Engineer: How does a binder cover a surface where greasy side chains and a tryptophan lie among lysines, serines and a glutamate? Burying the first kind usually pays, while burying the second costs water contacts that need replacing. That is the problem on this archaeal DUF4258 domain-containing protein, and the binder is a nanobody.

Target: MIINEVSIRNPIKKKLRFKHGINEEEINEVLLNNKPIFKKSRGLYLSIGFKQKYLTIIFSYDKINKMANIITAYPSSKWQINLYKEMKK

Starting nanobody: QVQLQESGGGLVQAGGSLRLSCAASGRFDKYYDHGWFRQAPGTEREFVAAIDGYALFTYYADSVKGRFTISIDKAKNTVYLQMNSLKPEDTAVYYCAANGGGSVGKNYSYWGQGTQVTVSS

Analyst: Every structure and binding effect here is computed, so however reasonable it sounds, none is a measurement. Numbering runs sequentially along each chain, with no antibody scheme. At the start, the nanobody's CDR2 loop lies over the target's strands around Leu44 and Leu46, and joins binder Asp33 of CDR1 around Trp79 on a target helix.

Engineer: What does phenylalanine 57 to proline do in CDR2?

Analyst: The mutant is predicted to bind worse. The ring lies against target Lys39, Leu46, Ile48, Trp79 and Leu83, and with proline no reliable pose emerges. Lost hydrophobic cover and a constrained backbone are both plausible causes. The starting design remains the parent, the best so far.

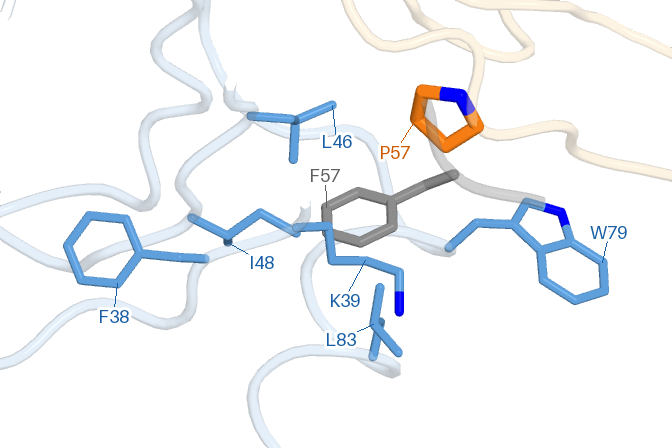
Phenylalanine 57 to proline, with the old side chain gray, the new one orange, and target residues including Leu46, Trp79 and Leu83 blue. Only one of the repeated predictions is pictured each time, with dashes for its possible hydrogen bonds; only those that persist from model to model count as bonds in the text.

Engineer: And tyrosine 54 to phenylalanine, in the same loop?

Analyst: Predicted binding is about the same, so the parent keeps tyrosine. Either ring rests on target Leu44 and Ile58, suggesting that the hydroxyl adds little here.

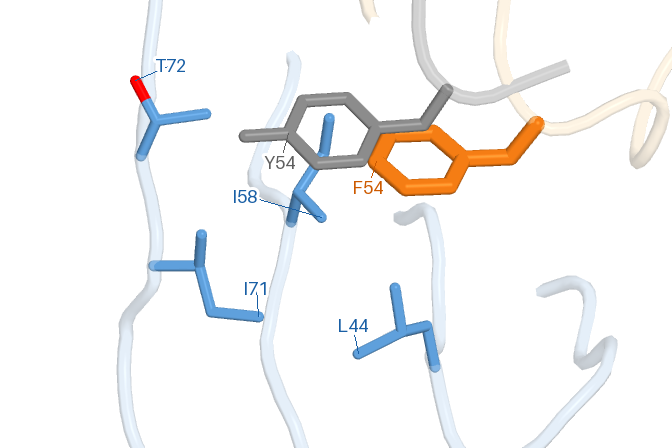
Tyrosine 54 to phenylalanine, beside target Leu44, Ile58, Ile71 and Thr72.

Engineer: What about aspartate 29 to lysine in CDR1, with asparagine 107 to glutamate in CDR3?

Analyst: This pair is predicted to bind better and becomes the parent. Neither position holds a steady contact with the target before or after, although the backbone of binder Tyr54 gains a hydrogen bond to target Arg42. The contacts don't clearly explain the gain or assign it to either substitution.

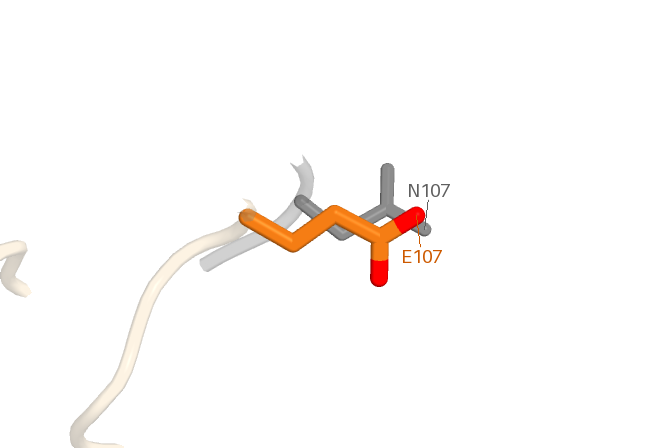
Asparagine 107 to glutamate, with no target residue near enough to draw.

Engineer: How does glycine 101 to glutamate fare in CDR3?

Analyst: It is predicted to bind better, and is carried forward. Glycine has no steady partner, whereas glutamate lies against Lys19 on a target helix and forms a salt bridge with it, a likely source of the gain. Binder Tyr32 also picks up target His20, and binder Tyr54 reaches target Ile71 and Thr72, though CDR2 gives up backbone hydrogen bonds to target Lys39 and Arg42.

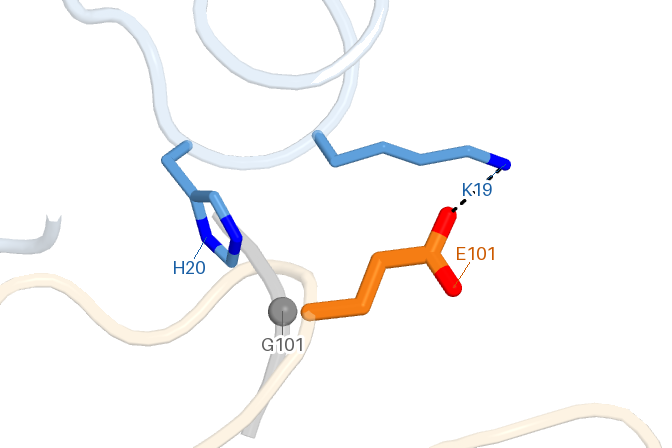
Glycine 101 to glutamate near target Lys19 and His20, with the old binder laid onto the new pose.

Engineer: Take tyrosine 59 to phenylalanine in CDR2, with serine 103 to threonine in CDR3.

Analyst: That mutant is predicted to bind far worse, with no dependable pose. In the parent, Tyr59 contacts target Trp79, Asn82 and Glu86 and hydrogen bonds to that glutamate, while binder Ser103 only grazes target Pro75. Losing the tyrosine hydroxyl is the likelier cause, but the substitutions aren't separated.

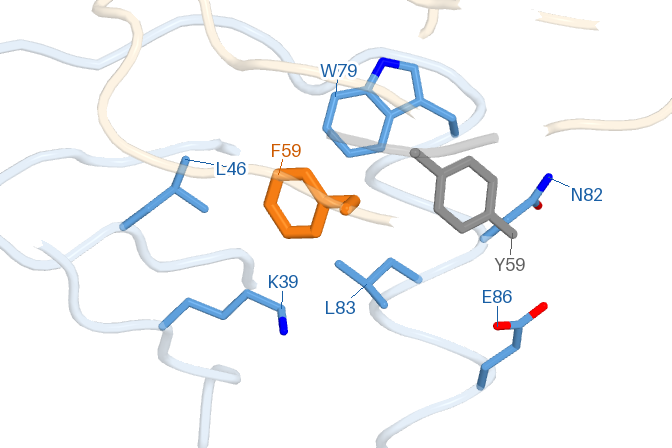
Tyrosine 59 to phenylalanine, with target Trp79, Asn82 and Glu86.

Engineer: What of leucine 56 to isoleucine in CDR2, plus tyrosine 108 to phenylalanine in CDR3?

Analyst: Binding is predicted to be worse. Isoleucine still touches target Ser41 and Leu44, but lacks leucine's backbone hydrogen bond to Ser41 and its contact with target Ile58. Phenylalanine meets target Trp79 without the hydrogen bond that tyrosine makes. The pose shifts, and binder Tyr32 leaves target His20 and Tyr74. Either substitution could be responsible.

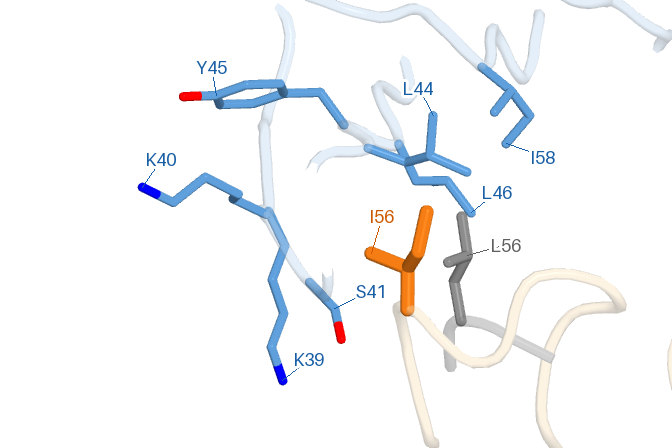
Leucine 56 to isoleucine, among target Lys39, Ser41, Leu44, Leu46 and Ile58.

Engineer: Suppose leucine 56 to isoleucine comes with phenylalanine 57 to tyrosine.

Analyst: This is also predicted to bind worse. Position 56 again loses its hydrogen bond to target Ser41, and the ring at 57 trades target Lys40, Ser41 and Leu46 for Leu83. In the shifted pose, binder Glu101 gains a salt bridge to target Lys15, but binder Tyr32 again loses its partners. Isoleucine, which branches close to the backbone, is the shared suspect, though neither mutant isolates it.

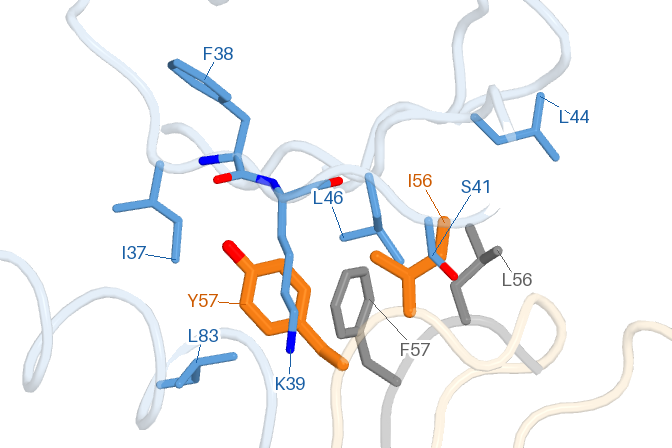
Leucine 56 to isoleucine and phenylalanine 57 to tyrosine, with target Lys39, Ser41, Leu46 and Leu83.

Engineer: And glycine 100 to alanine, in CDR3?

Analyst: The prediction is worse binding. Glycine brushes target His20, and alanine has no steady contact. Farther off, binder Leu56 loses its hydrogen bond to target Ser41, while binder Phe57 gains target Trp79 and Leu83. The loop may need glycine's flexibility, but the local contacts don't settle it.

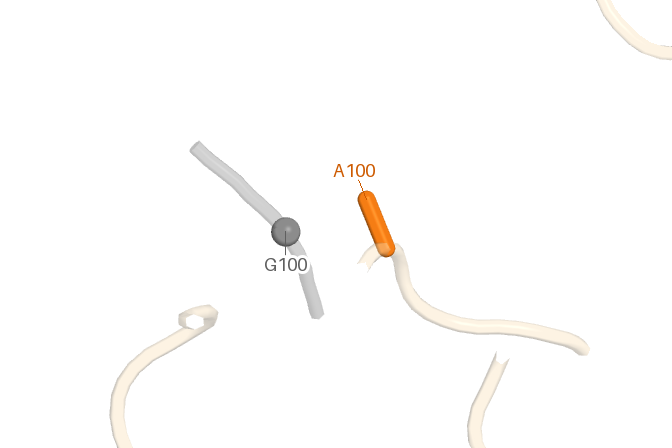
Glycine 100 to alanine, with no target residue within drawing range.

Engineer: What happens with tyrosine 32 to alanine in CDR1 and glutamate 101 to serine in CDR3?

Analyst: The mutant is predicted to bind far worse, and cannot be placed with confidence. In the parent, Tyr32 lies against target His20 and Tyr74, with a backbone hydrogen bond to the latter, and Glu101 pairs with target Lys19. The ring and the charge vanish together, so their shares are unclear.

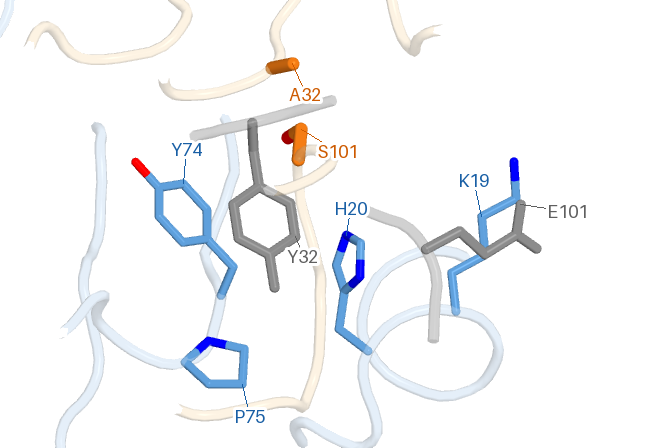
Tyrosine 32 to alanine and glutamate 101 to serine, near target Lys19, His20 and Tyr74.

Engineer: How about phenylalanine 57 to leucine in CDR2, with lysine 106 to glycine in CDR3?

Analyst: Together they are predicted to bind better, making a new parent. Leucine keeps target Lys39 and Leu46 and exchanges Lys40 and Ser41 for Trp79, a suitable neighbor for a hydrophobic side chain. Glycine retains lysine's backbone hydrogen bonds to the backbone of target Ser76 and Lys78. Binder Glu107 now forms a salt bridge with Lys78, perhaps helped by removing the adjacent positive charge, while binder Leu56 loses its hydrogen bond to Ser41. Neither substitution can take sole credit.

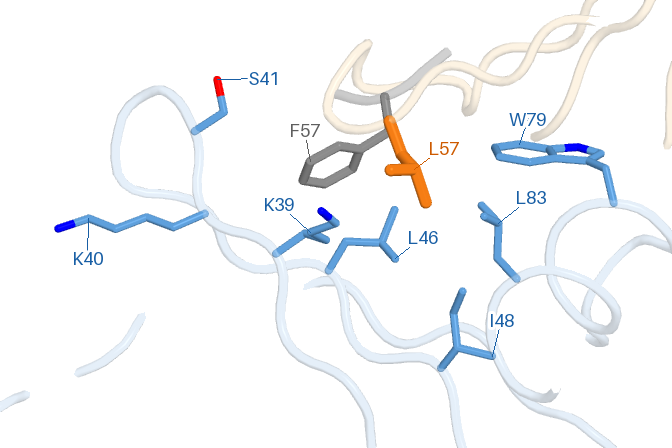
Phenylalanine 57 to leucine, with target Lys39, Leu46 and Trp79.

Engineer: Consider aspartate 33 to serine in CDR1, with glycine 105 to aspartate in CDR3.

Analyst: Far worse binding is predicted. Asp33 hydrogen bonds to target Ser77 and Trp79, and serine keeps only Trp79. The new Asp105 rests on target Pro75, but binder Gly106 loses its backbone bonds and binder Glu107 its salt bridge.

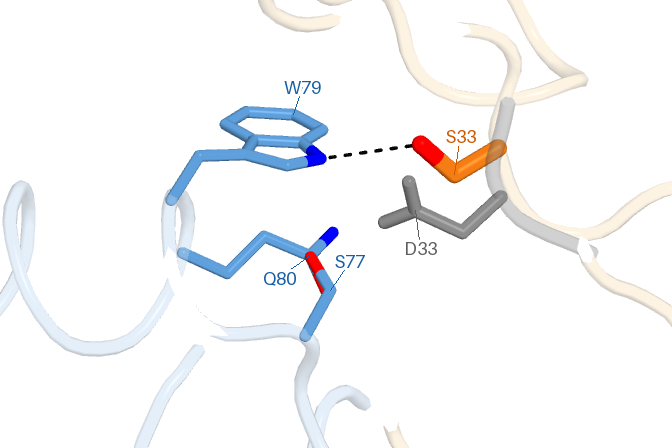
Aspartate 33 to serine, beside target Ser77, Trp79 and Gln80.

Engineer: And aspartate 33 to serine alone?

Analyst: It too is predicted to bind far worse, so this substitution suffices for a large loss. The hydrogen bond to target Trp79 survives, but the one to target Ser77 goes, as does the bridge from binder Glu107 to target Lys78. A carboxylate can apparently serve both partners where the shorter serine cannot.

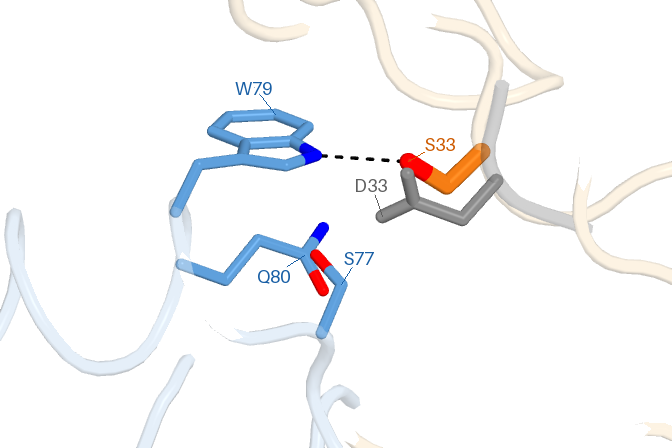
Aspartate 33 to serine, with target Ser77, Trp79 and Gln80 drawn.

Engineer: What about glycine 105 to aspartate with glycine 106 to alanine?

Analyst: This CDR3 mutant is predicted to bind far worse. Position 105 only skims target Pro75, while alanine touches target Ser77 in place of glycine's backbone bonds to Ser76 and Lys78. Binder Asn99 loses its hydrogen bond to Ser77, and the Glu107 bridge goes too. Lysine at 106 also makes those backbone bonds, so glycine isn't required for them. Asp105 may be disturbing the loop, since both mutants carrying it lose them.

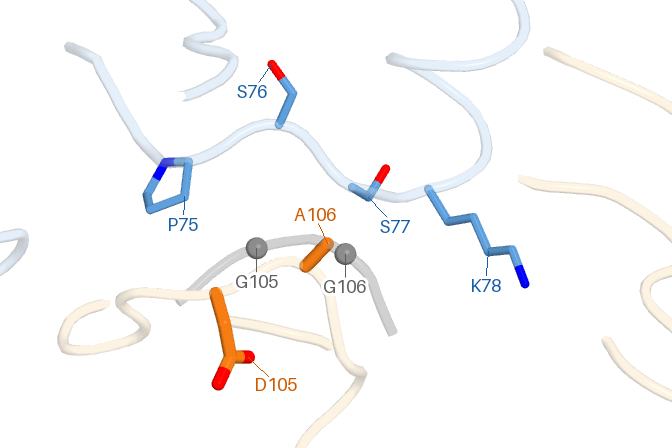
Glycine 105 to aspartate and glycine 106 to alanine, along target Pro75, Ser76, Ser77 and Lys78.

Engineer: How does tyrosine 108 to tryptophan do?

Analyst: It is predicted to bind far worse. Tyrosine sits against target Ser77 and hydrogen bonds to target Trp79, whereas tryptophan merely touches Trp79. Backbone bonds from binder Tyr32 to target Tyr74 and from binder Gly106 to target Ser76 also disappear. The larger ring, lacking a hydroxyl, probably fits this polar spot poorly.

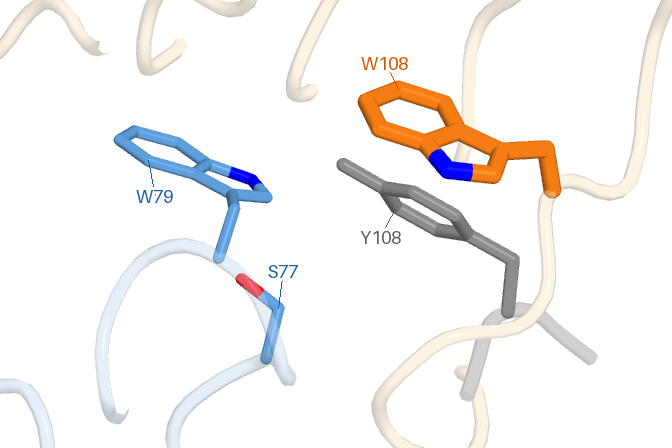
Tyrosine 108 to tryptophan, next to target Ser77 and Trp79.

Engineer: Back in CDR2, what does aspartate 52 to tyrosine give?

Analyst: A mutant predicted to bind far worse. Aspartate rests against target Leu46, and tyrosine yields no trustworthy pose. Although a ring might seem a natural partner for leucine, there may be no room for it.

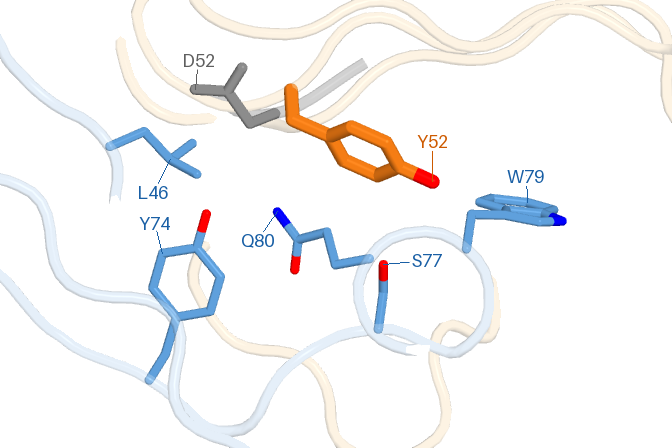
Aspartate 52 to tyrosine, among target Leu46, Tyr74 and Trp79.

Engineer: And aspartate 52 to serine, with tyrosine 108 to glutamate?

Analyst: Predicted binding is again far worse. Serine hardly reaches target Leu46, and glutamate abandons tyrosine's partners, target Ser77 and Trp79, for a salt bridge with target Lys19. The pose shifts, stripping binder Tyr32 of its contacts and putting binder Asp62 near the like charge of target Glu86. The new bridge evidently doesn't compensate, though the blame can't be divided.

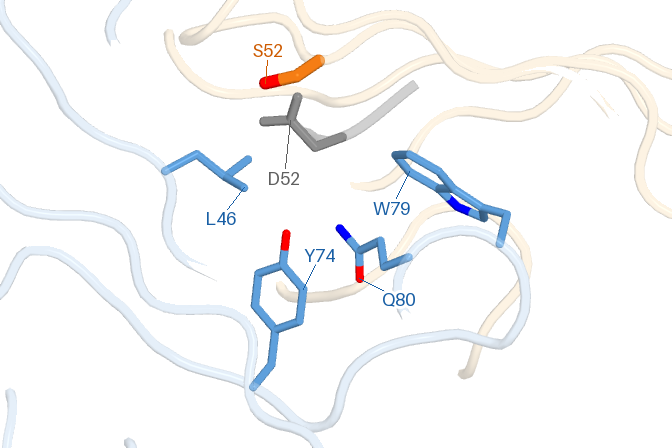
Aspartate 52 to serine, with target Leu46, Tyr74, Trp79 and Gln80.

Engineer: What about leucine 56 to lysine, with leucine 57 to isoleucine?

Analyst: The pair is predicted to bind far worse, and its placement is uncertain. Leu56 covers target Ser41, Leu44, Leu46 and Ile58, while Leu57 covers target Lys39, Leu46 and Trp79. Burying a charge on that largely hydrophobic patch is probably costly, but isoleucine's shape may contribute.

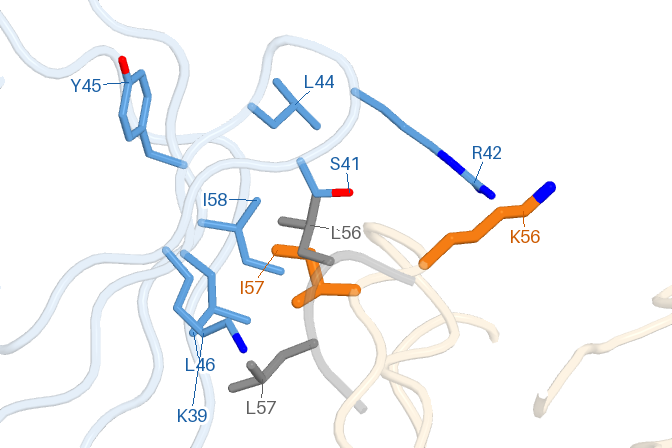
Leucine 56 to lysine and leucine 57 to isoleucine, by target Lys39, Leu44, Leu46 and Ile58.

Engineer: What does tyrosine 32 to alanine do by itself?

Analyst: It is predicted to bind far worse, even with binder Glu101 intact, and no convincing pose appears. Alanine cannot replace the ring against target His20 and Tyr74, and that ring may also position the backbone for its hydrogen bond to Tyr74.

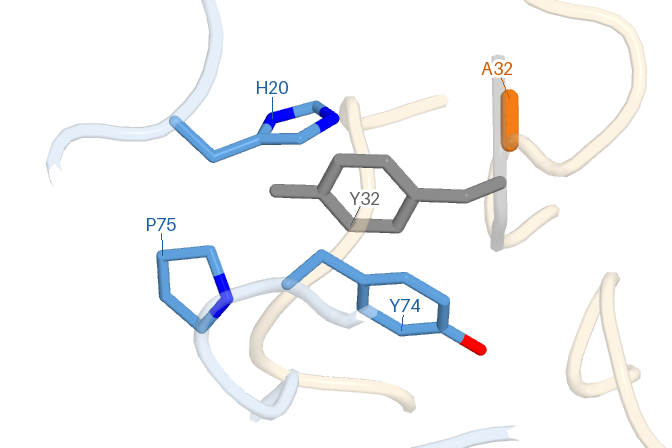
Tyrosine 32 to alanine near target His20, Tyr74 and Pro75, with the mutant laid onto the earlier design's pose.

Engineer: And leucine 57 to proline?

Analyst: That is predicted to bind far worse, so the parent stands. Proline keeps target Leu46 but loses Lys39 and Trp79, and neighboring binder Leu56 moves from target Ser41 and Leu44 to Arg42. As when it replaces phenylalanine, proline seems to cover too little and may distort the loop.

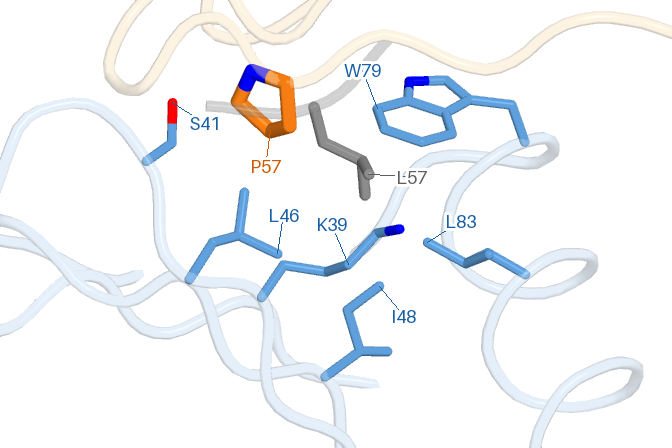
Leucine 57 to proline, with target Lys39, Ser41, Leu46 and Trp79.

Engineer: Which design comes out best overall?

Analyst: The one carrying aspartate 29 to lysine, phenylalanine 57 to leucine, glycine 101 to glutamate, lysine 106 to glycine and asparagine 107 to glutamate. It is predicted to bind far better than the start, with moderate confidence in the modelled interface.

Its sequence: QVQLQESGGGLVQAGGSLRLSCAASGRFKKYYDHGWFRQAPGTEREFVAAIDGYALLTYYADSVKGRFTISIDKAKNTVYLQMNSLKPEDTAVYYCAANGEGSVGGEYSYWGQGTQVTVSS

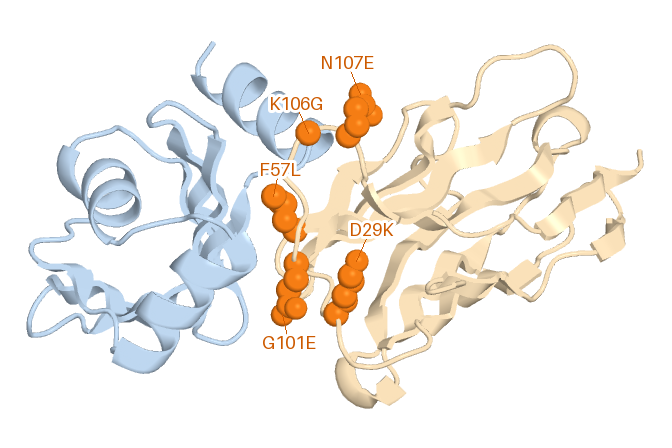
The whole final complex, with the target pale blue, the binder pale orange, and side chains that differ from the start as orange spheres.

Engineer: So what does this target want from a binder?

Analyst: The predictions favor hydrophobic cover on its strands and well-placed hydrogen bonds around its Ser77 and Trp79. On the binder, the cover comes from leucines at 56 and 57 and an aromatic ring at 54, with or without a hydroxyl. Single substitutions support keeping the Tyr32 ring against target His20 and Tyr74, the Asp33 carboxylate and Tyr108 at target Ser77 and Trp79, the compact Asp52, and Gly100. They also favor glutamate at 101 beside target Lys19, though the final model shows contact there without the salt bridge.

Evidence from paired substitutions is less direct, but favors a Tyr59 hydroxyl for target Glu86, an acid at 107 for target Lys78, and a backbone at 106 able to pair with target Ser76 and Lys78. The predictions disfavor proline at 57, trimming 32 or 33, and extra bulk at 52 or 108. More tentatively, they argue against isoleucine or lysine at 56 and aspartate at 105.